Substitutions in a minibinder against a Pseudoalteromonas periplasmic heavy metal sensor

The starting design is a three-helix minibinder of 67 residues that meets its target, a periplasmic heavy metal sensor from Pseudoalteromonas, mainly through helix 3 and the preceding loop.

Target sequence: MNIKTNLTSIILCSGMLFTSLAQAGNSHHSGKHYLLTGHAAAKLSLTDEQQTKIADILSEKRSQMKAVKAMRSDNKHAFKNIVESDTFDEQQAKETITQMQTVKAQMLLAKLKSKQQIWYLLDEQQREKWAHMQNKRMRRN

Starting design: SVSEEELKALAEEALATDPEDVDLDTAREIIQLAEDYVEANGEEDAPDEIESAMIYLYSILDEAENQ

Backbone model:
């Protein structure tokens, strides 16, 4: 059976249900991270205190990432302007490249910091389960 | 191939879907799309939604295989 994949068609045909009203919890608030889901809380046996602290950590990460992503957008615009100029300004290009590399490093730093902060909130059994869940994702490579 | 916005939307829909309602073939396809995205763009550029959906969907697939 060959399904010519339009991704939207696969989801609709495969029966994934997304009810607009049944989303009373409004999952696009803080629920865009797995650790904020009910599934994660059940799977890892997270306490209410742990869930609150994880939400605070991820809220801070989101704030840091928002500032960094704004700088990334500015740099992409600057690259476009460099390419579309009448002459090639090598100094401006070098400066823009360095800024983009700095932005990418800051994004990774924010991710690592939040992951380490969350790790320290977990007890040993929770850490083993969390590491296992992440290792299944990475095991394919 | 799928754009970042399209993949984020799929990831968000997956995260909002109760585990018992997740179609396993769809989950495998979303995982493959997310893996391809991460390989092409690097993990530092992967939105939280995409990384989170991969963890969620792998856990669902693992539960289904170990039932």
């Amino acid at each position: 059976m060959n399904i010519k994949t339009n991704l939207t068609s696969i989801i609709l045909c495969s029966g994934m249900l997304f009810t607009s009203l049944a989303q009373a919890g409004n999952s696009h608030h803080s629920g865009k991270h797995y650790l904020l889901t009910g599934h994660a809380a059940a799977k890892l046996s997270l306490t209410d205190e742990q869930q609150t602290k994880i939400a605070d950590i991820l809220s801070e990460k989101r704030s840091q990432m928002k500032a960094v992503k704004a700088m990334r957008s500015d740099n992409k615009h600057a690259f476009k302007n460099i390419v579309e100029s009448d002459t090639f300004d090598e100094q401006q290009a070098k400066e823009t490249i360095t800024q983009m590399q700095t932005v990418k490093a800051q994004m990774l730093l924010a991710k690592l910091k939040s992951k380490q902060q969350i790790w320290y909130l977990l007890d040993e059994q929770q850490r083993e389960k969390w590491a296992h869940m992440q290792n299944k994702r990475m095991r394919r490579n | 191939s799928v754009s970042e916005e399209e993949l984020k939307a799929l990831a968000e829909e997956a995260l909002a879907t109760d585990p018992e309602d997740v179609d396993l073939d769809t989950a495998r396809e979303i995982i493959q799309l997310a893996e391809d995205y991460v390989e092409a763009n690097g993990e530092e550029d992967a939105p939280d939604e995409i990384e989170s959906a991969m963890i969620y969907l792998y856990s669902i697939l693992d539960e289904a295989e170990n039932q």

Binder S52, I55 and Y56 gather around target Y34, while binder D45, D48, E51, D62 and E63 pair with basic target side chains. Helices 1 and 2 rest against the target's hydrophobic N-terminal segment. All structures and binding outcomes here are computed rather than measured.

(1) Introducing D45->L and S52->G is predicted to lower binding sharply. In the starting design, loop residue D45 forms salt bridges with target R72 and K104, and S52 in helix 3 hydrogen-bonds to the backbone of target Y34. The candidate cannot be placed reliably. Lost charge pairing or a helix loosened by glycine could be responsible.

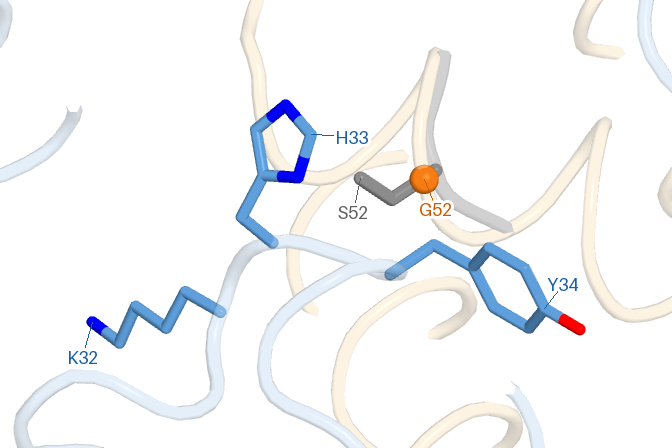
S52->G overlaid on the earlier pose near target K32, H33 and Y34, with the old side chain gray, the new orange and target residues blue. Here and below, any dashes link polar atoms that lie close in one sampled model; the text counts only contacts that most of the models share.

(2) Introducing D48->A into the binder greatly decreases its predicted affinity. D48, in helix 3, lies against target H33 and pairs with target K61. With alanine, no dependable binding mode emerges. Because the substitution is made alone, it suggests that this carboxylate helps anchor the helix.

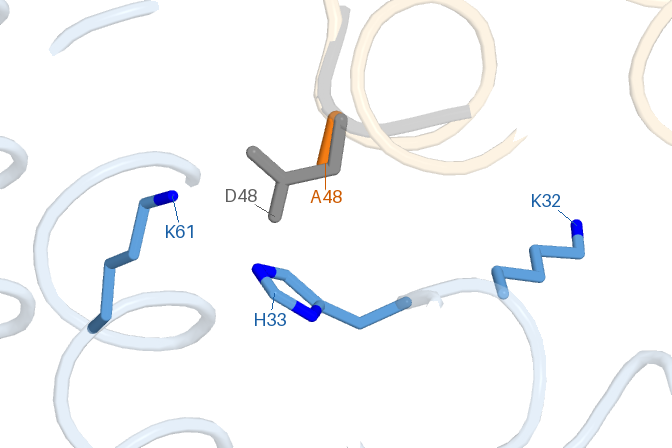
D48->A overlaid on the earlier pose, beside target K32, H33 and K61.

(3) The variant with A14->E and D62->Y is dropped, with far weaker predicted binding. Binder A14, in helix 1, originally touches target M16, and D62, in helix 3, pairs with target K136. The candidate's placement is uncertain, but either a charge beside methionine or the loss of the salt bridge could be costly.

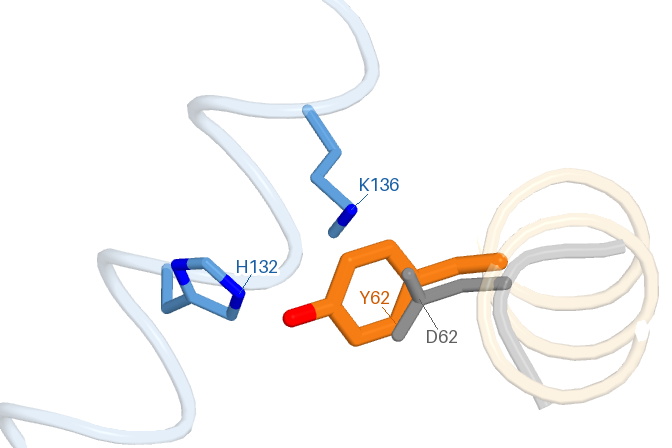
D62->Y overlaid on the earlier pose, beside target H132 and K136.

(4) Introducing Y58->D and E63->D is expected to raise binding, and this candidate becomes the current lead. In helix 3, Y58 only rests against target R137, whereas D58 forms salt bridges with target R137 and R140. The shorter D63 still pairs with target K43 but gives up a hydrogen bond to target H39. Better charge matching is a plausible cause, although neither substitution is tested alone.

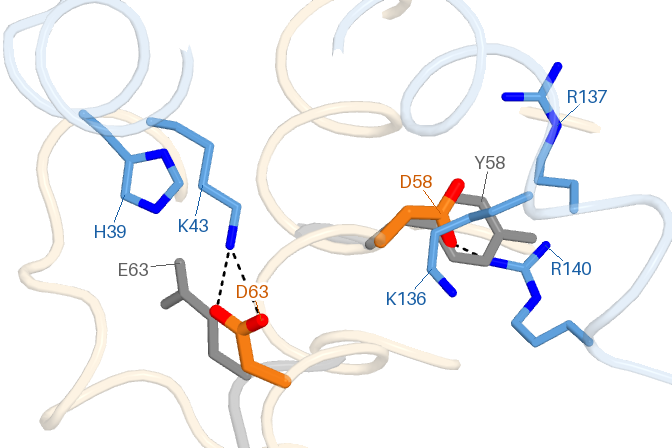
Y58->D and E63->D with target H39, K43, K136, R137 and R140.

(5) Introducing D62->E into the current lead increases its computed affinity, and the substitution is carried forward. The side chain trades its salt bridge with target K136 for a hydrogen bond and close contact with target H132, which the extra methylene probably brings within reach. Binder E35 also comes to touch target R140.

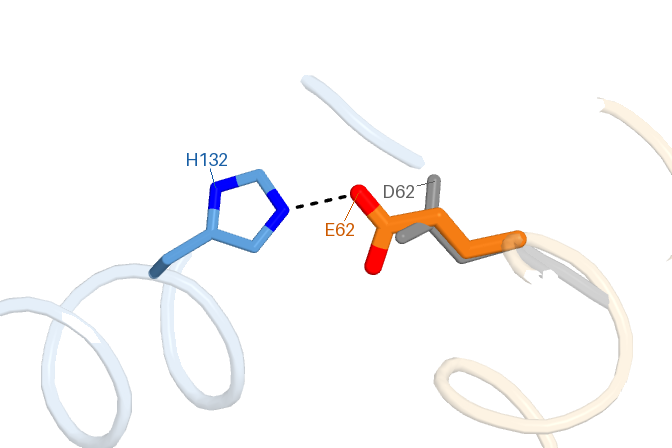
D62->E beside target H132, with the earlier binder overlaid on the new pose.

(6) The E4->K, E29->D variant is predicted to bind much worse and is discarded. K4, in helix 1, puts a positive charge near target R72, and shortening E29 in helix 2 removes its contact with target I10. The binder shifts, and its E44 and D45 lose their salt bridges to target K104. Repulsion may contribute, but the effects cannot be separated.

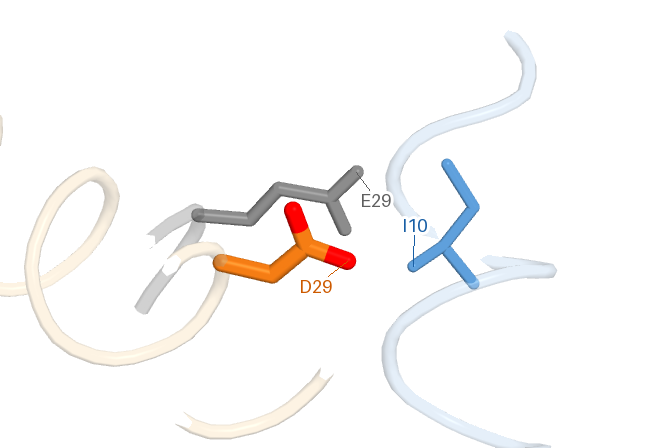
E29->D beside target I10.

(7) Introducing M54->W is predicted to leave binding essentially intact, so the current lead stands. M54, in helix 3, has no stable target partner, whereas tryptophan lies against target K136 and R137. The added surface may be offset by losses elsewhere, including the salt bridge from binder E44 to target K104.

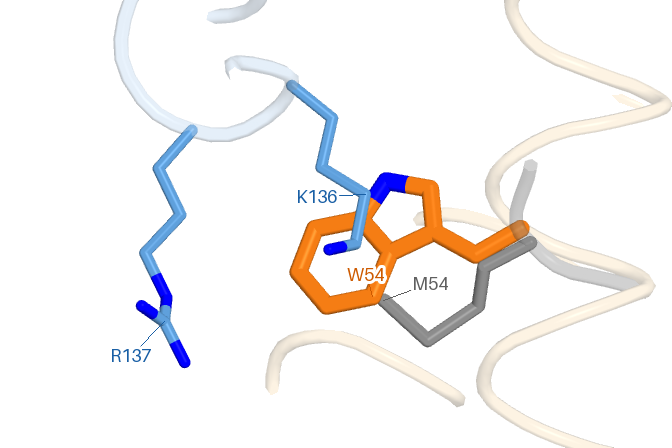
M54->W with target K136 and R137.

(8) Introducing D18->P and M54->R into the binder increases its modelled affinity, and both pass into the current lead. R54 lies along target K136 and donates a hydrogen bond to the backbone of target Q134, while binder E35 gains a salt bridge with target R139. Loop residue 18 exchanges a hydrogen bond to target Q23 for a glancing contact with target N26. The contacts point toward arginine, but proline may also help by stiffening the loop.

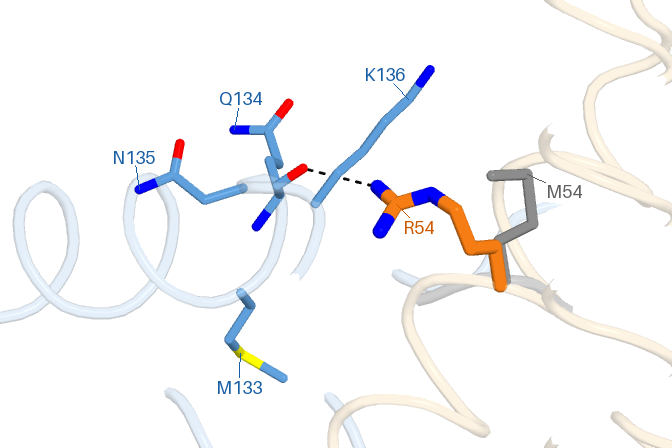
M54->R with target M133, Q134, N135 and K136.

(9) The E13->A variant shows no clear gain or loss in predicted binding and is not retained. In helix 1, alanine keeps the glutamate's contact with target F18 but not with target S14, and binder D45 regains a salt bridge to target R72. The carboxylate at position 13 appears dispensable.

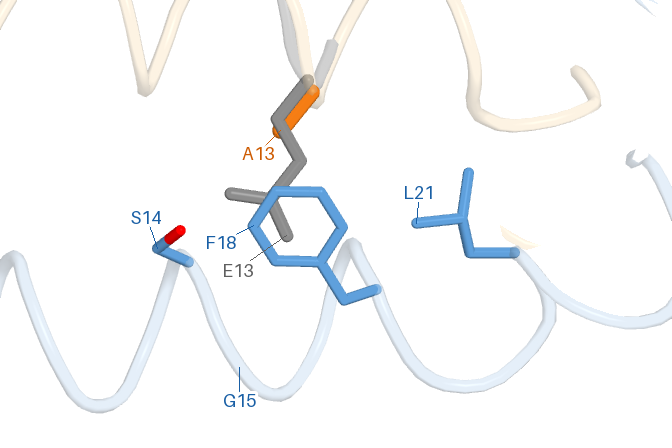
E13->A with target S14, G15, F18 and L21.

(10) Introducing E29->F and R54->F is expected to lower binding, and neither is kept. Binder F29 settles against target I10 and I11, where glutamate only grazes I10. F54 still touches target K136, but its ring cannot donate the hydrogen bond to target Q134. That loss, or the accompanying shift in pose, may outweigh the new hydrophobic contact.

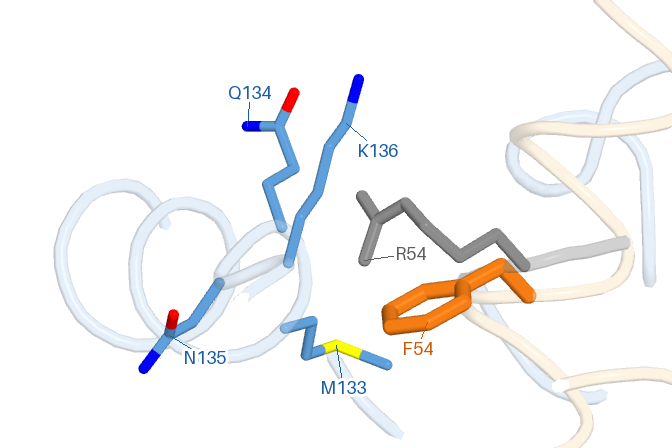
R54->F with target M133, Q134, N135 and K136.

(11) Introducing P18->Q and L33->Y into the binder leaves its predicted affinity about the same, and the current lead is unchanged. Loop residue 18 loses its faint contact with target N26. In helix 2, Y33 meets target L7, whereas leucine only brushes target I10. Any benefit may be cancelled by the lost salt bridge between binder E49 and target K32.

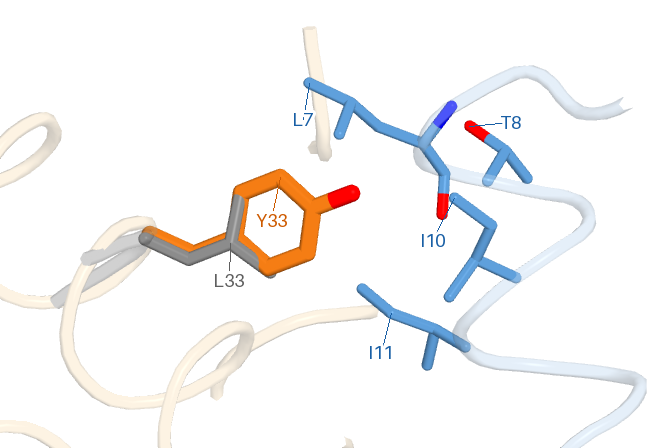
L33->Y with target L7, T8, I10 and I11.

(12) The E44->Q, R54->F variant is set aside, as it is predicted to bind worse. Loop residue 44 loosens its hold on target L108, and neighbouring D45 no longer pairs with target K104. F54 contacts target K136 and R137 but again lacks the hydrogen bond to target Q134. The repeated decline implicates the loss of arginine, although R54->F is never made alone.

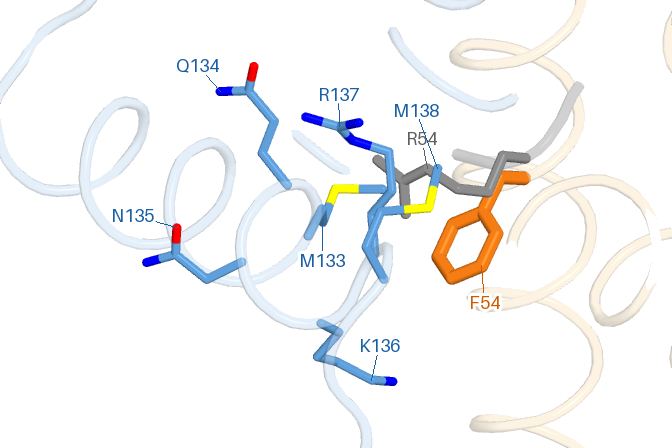
R54->F with target residues M133 through M138.

(13) Introducing V38->A and Y56->K is predicted to lower binding, so the current lead stays. In helix 2, A38 skims target K136, where valine has no lasting contact. In helix 3, K56 touches target Y34 and H39 just as tyrosine does, and binder E49 loses its salt bridge to target K32. The contacts give no clear cause, though a flexible cation may suit these rings less well than an aromatic side chain.

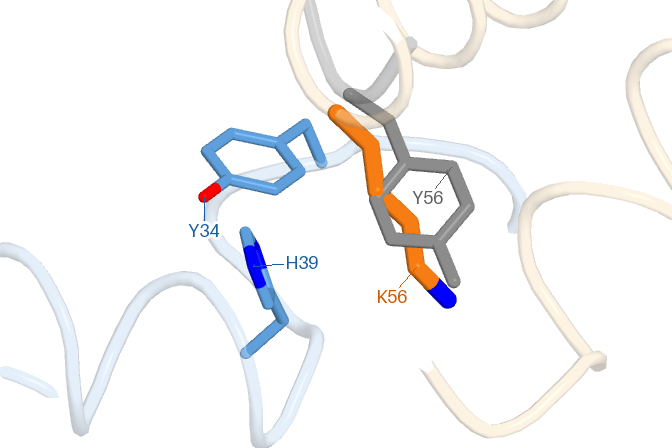
Y56->K with target Y34 and H39.

(14) Introducing E29->Q into the binder leaves its computed affinity nearly unchanged, and it is not adopted. The marginal contact with target I10 disappears. Elsewhere, binder D45 pairs with target R72 while binder E49 stops pairing with target K32. Position 29 does not seem to need a charge.

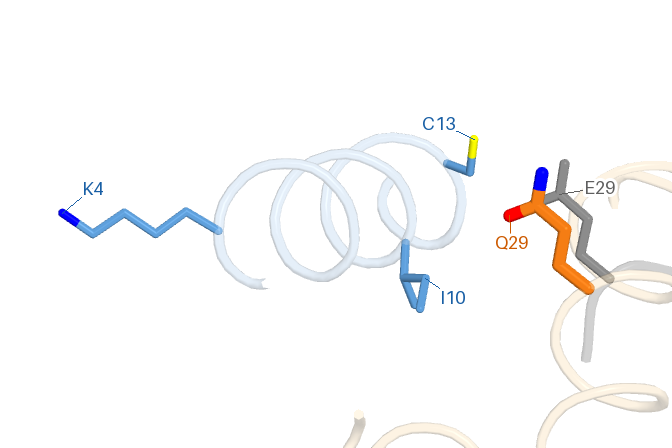
E29->Q with target K4, I10 and C13.

(15) The E13->L, S52->Q variant is predicted to bind about as well as the current lead, which remains in place. L13 keeps contact with target F18 but not S14. Q52 preserves the hydrogen bond to the backbone of target Y34 and adds another to target H33, while binder D48 loses its contact with H33. Position 52 apparently has room for a longer polar side chain.

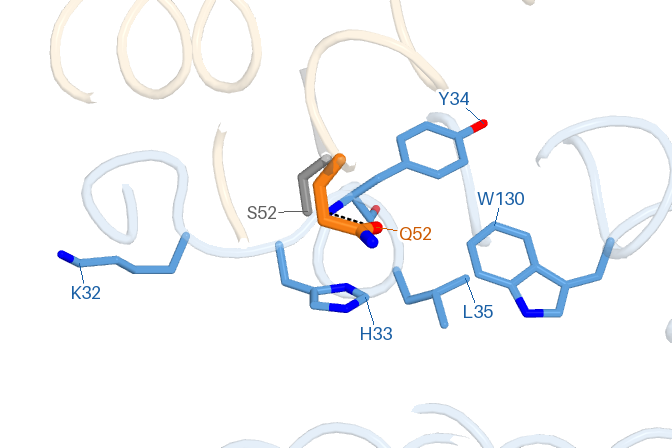
S52->Q with target K32, H33, Y34, L35 and W130.

(16) Introducing E35->L and D48->S is expected to lower binding, and the candidate is dropped. In helix 2, L35 stays against target K136 but cannot replace the salt bridge to target R139. S48 only grazes target K32 and K61, giving up the aspartate's pairing with K61 and contact with target H33. The pose shifts. The result fits that of D48->A, although either lost charge could contribute.

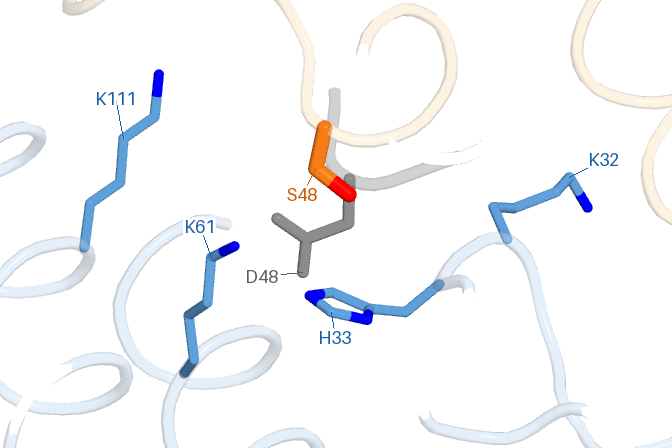
D48->S with target K32, H33, K61 and K111.

(17) Introducing D23->W and T26->W into the binder leaves its modelled affinity about level, and neither is carried forward. Loop residue D23 lightly touches target L17 and F18, and T26 in helix 2 rests on both. Neither tryptophan finds a stable partner, and the binder repositions. The lack of a penalty suggests that this edge of the interface contributes little.

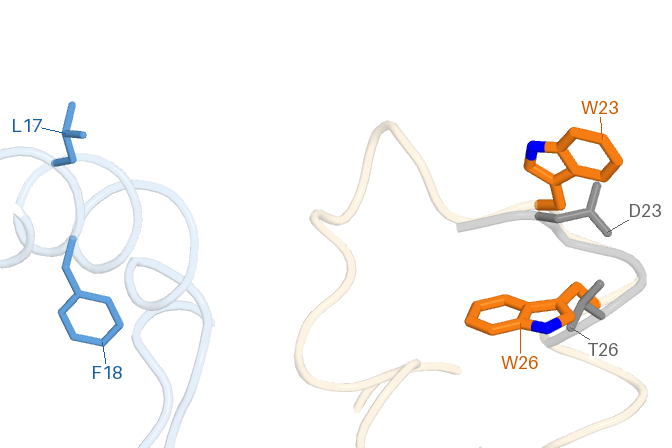
T26->W and D23->W with target L17 and F18.

The best design overall is candidate 8, which carries D18->P, M54->R, Y58->D, D62->E and E63->D. It is predicted to bind far better than the starting design, and its interface is modelled with confidence.

Final design: SVSEEELKALAEEALATPPEDVDLDTAREIIQLAEDYVEANGEEDAPDEIESARIYLDSILEDAENQ

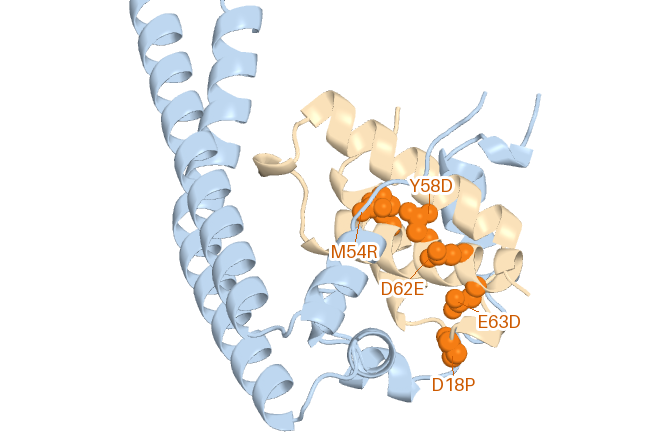
The final complex, with the target pale blue, the binder pale orange and side chains that differ from the start as orange spheres.

The predictions favor an acidic binder face surrounding a compact packing patch. Binder D48, paired with target K61, is the best-supported anchor, and binder E43, D45, E49, E35 and D63 meet target K115, K104, K32, R139 and K43, respectively. In the patch, hydrophobic I55 lies against target Y34, W130 and M133, aromatic Y56 meets target Y34 and H39, and a polar side chain at binder position 52 bonds to the target backbone.

Toward the target's C-terminus, the models prefer glutamate at binder position 62, reaching target H132, and appear to prefer arginine over an aromatic ring at position 54. Aspartate at binder position 58 accompanies a predicted gain, although its salt bridges do not persist in the final model. The predictions argue against removing the acid at position 48 and, less directly, against stripping other paired acids, placing lysine near target R72 or replacing binder Y56 with lysine. No candidate that adds aromatic bulk improves predicted binding.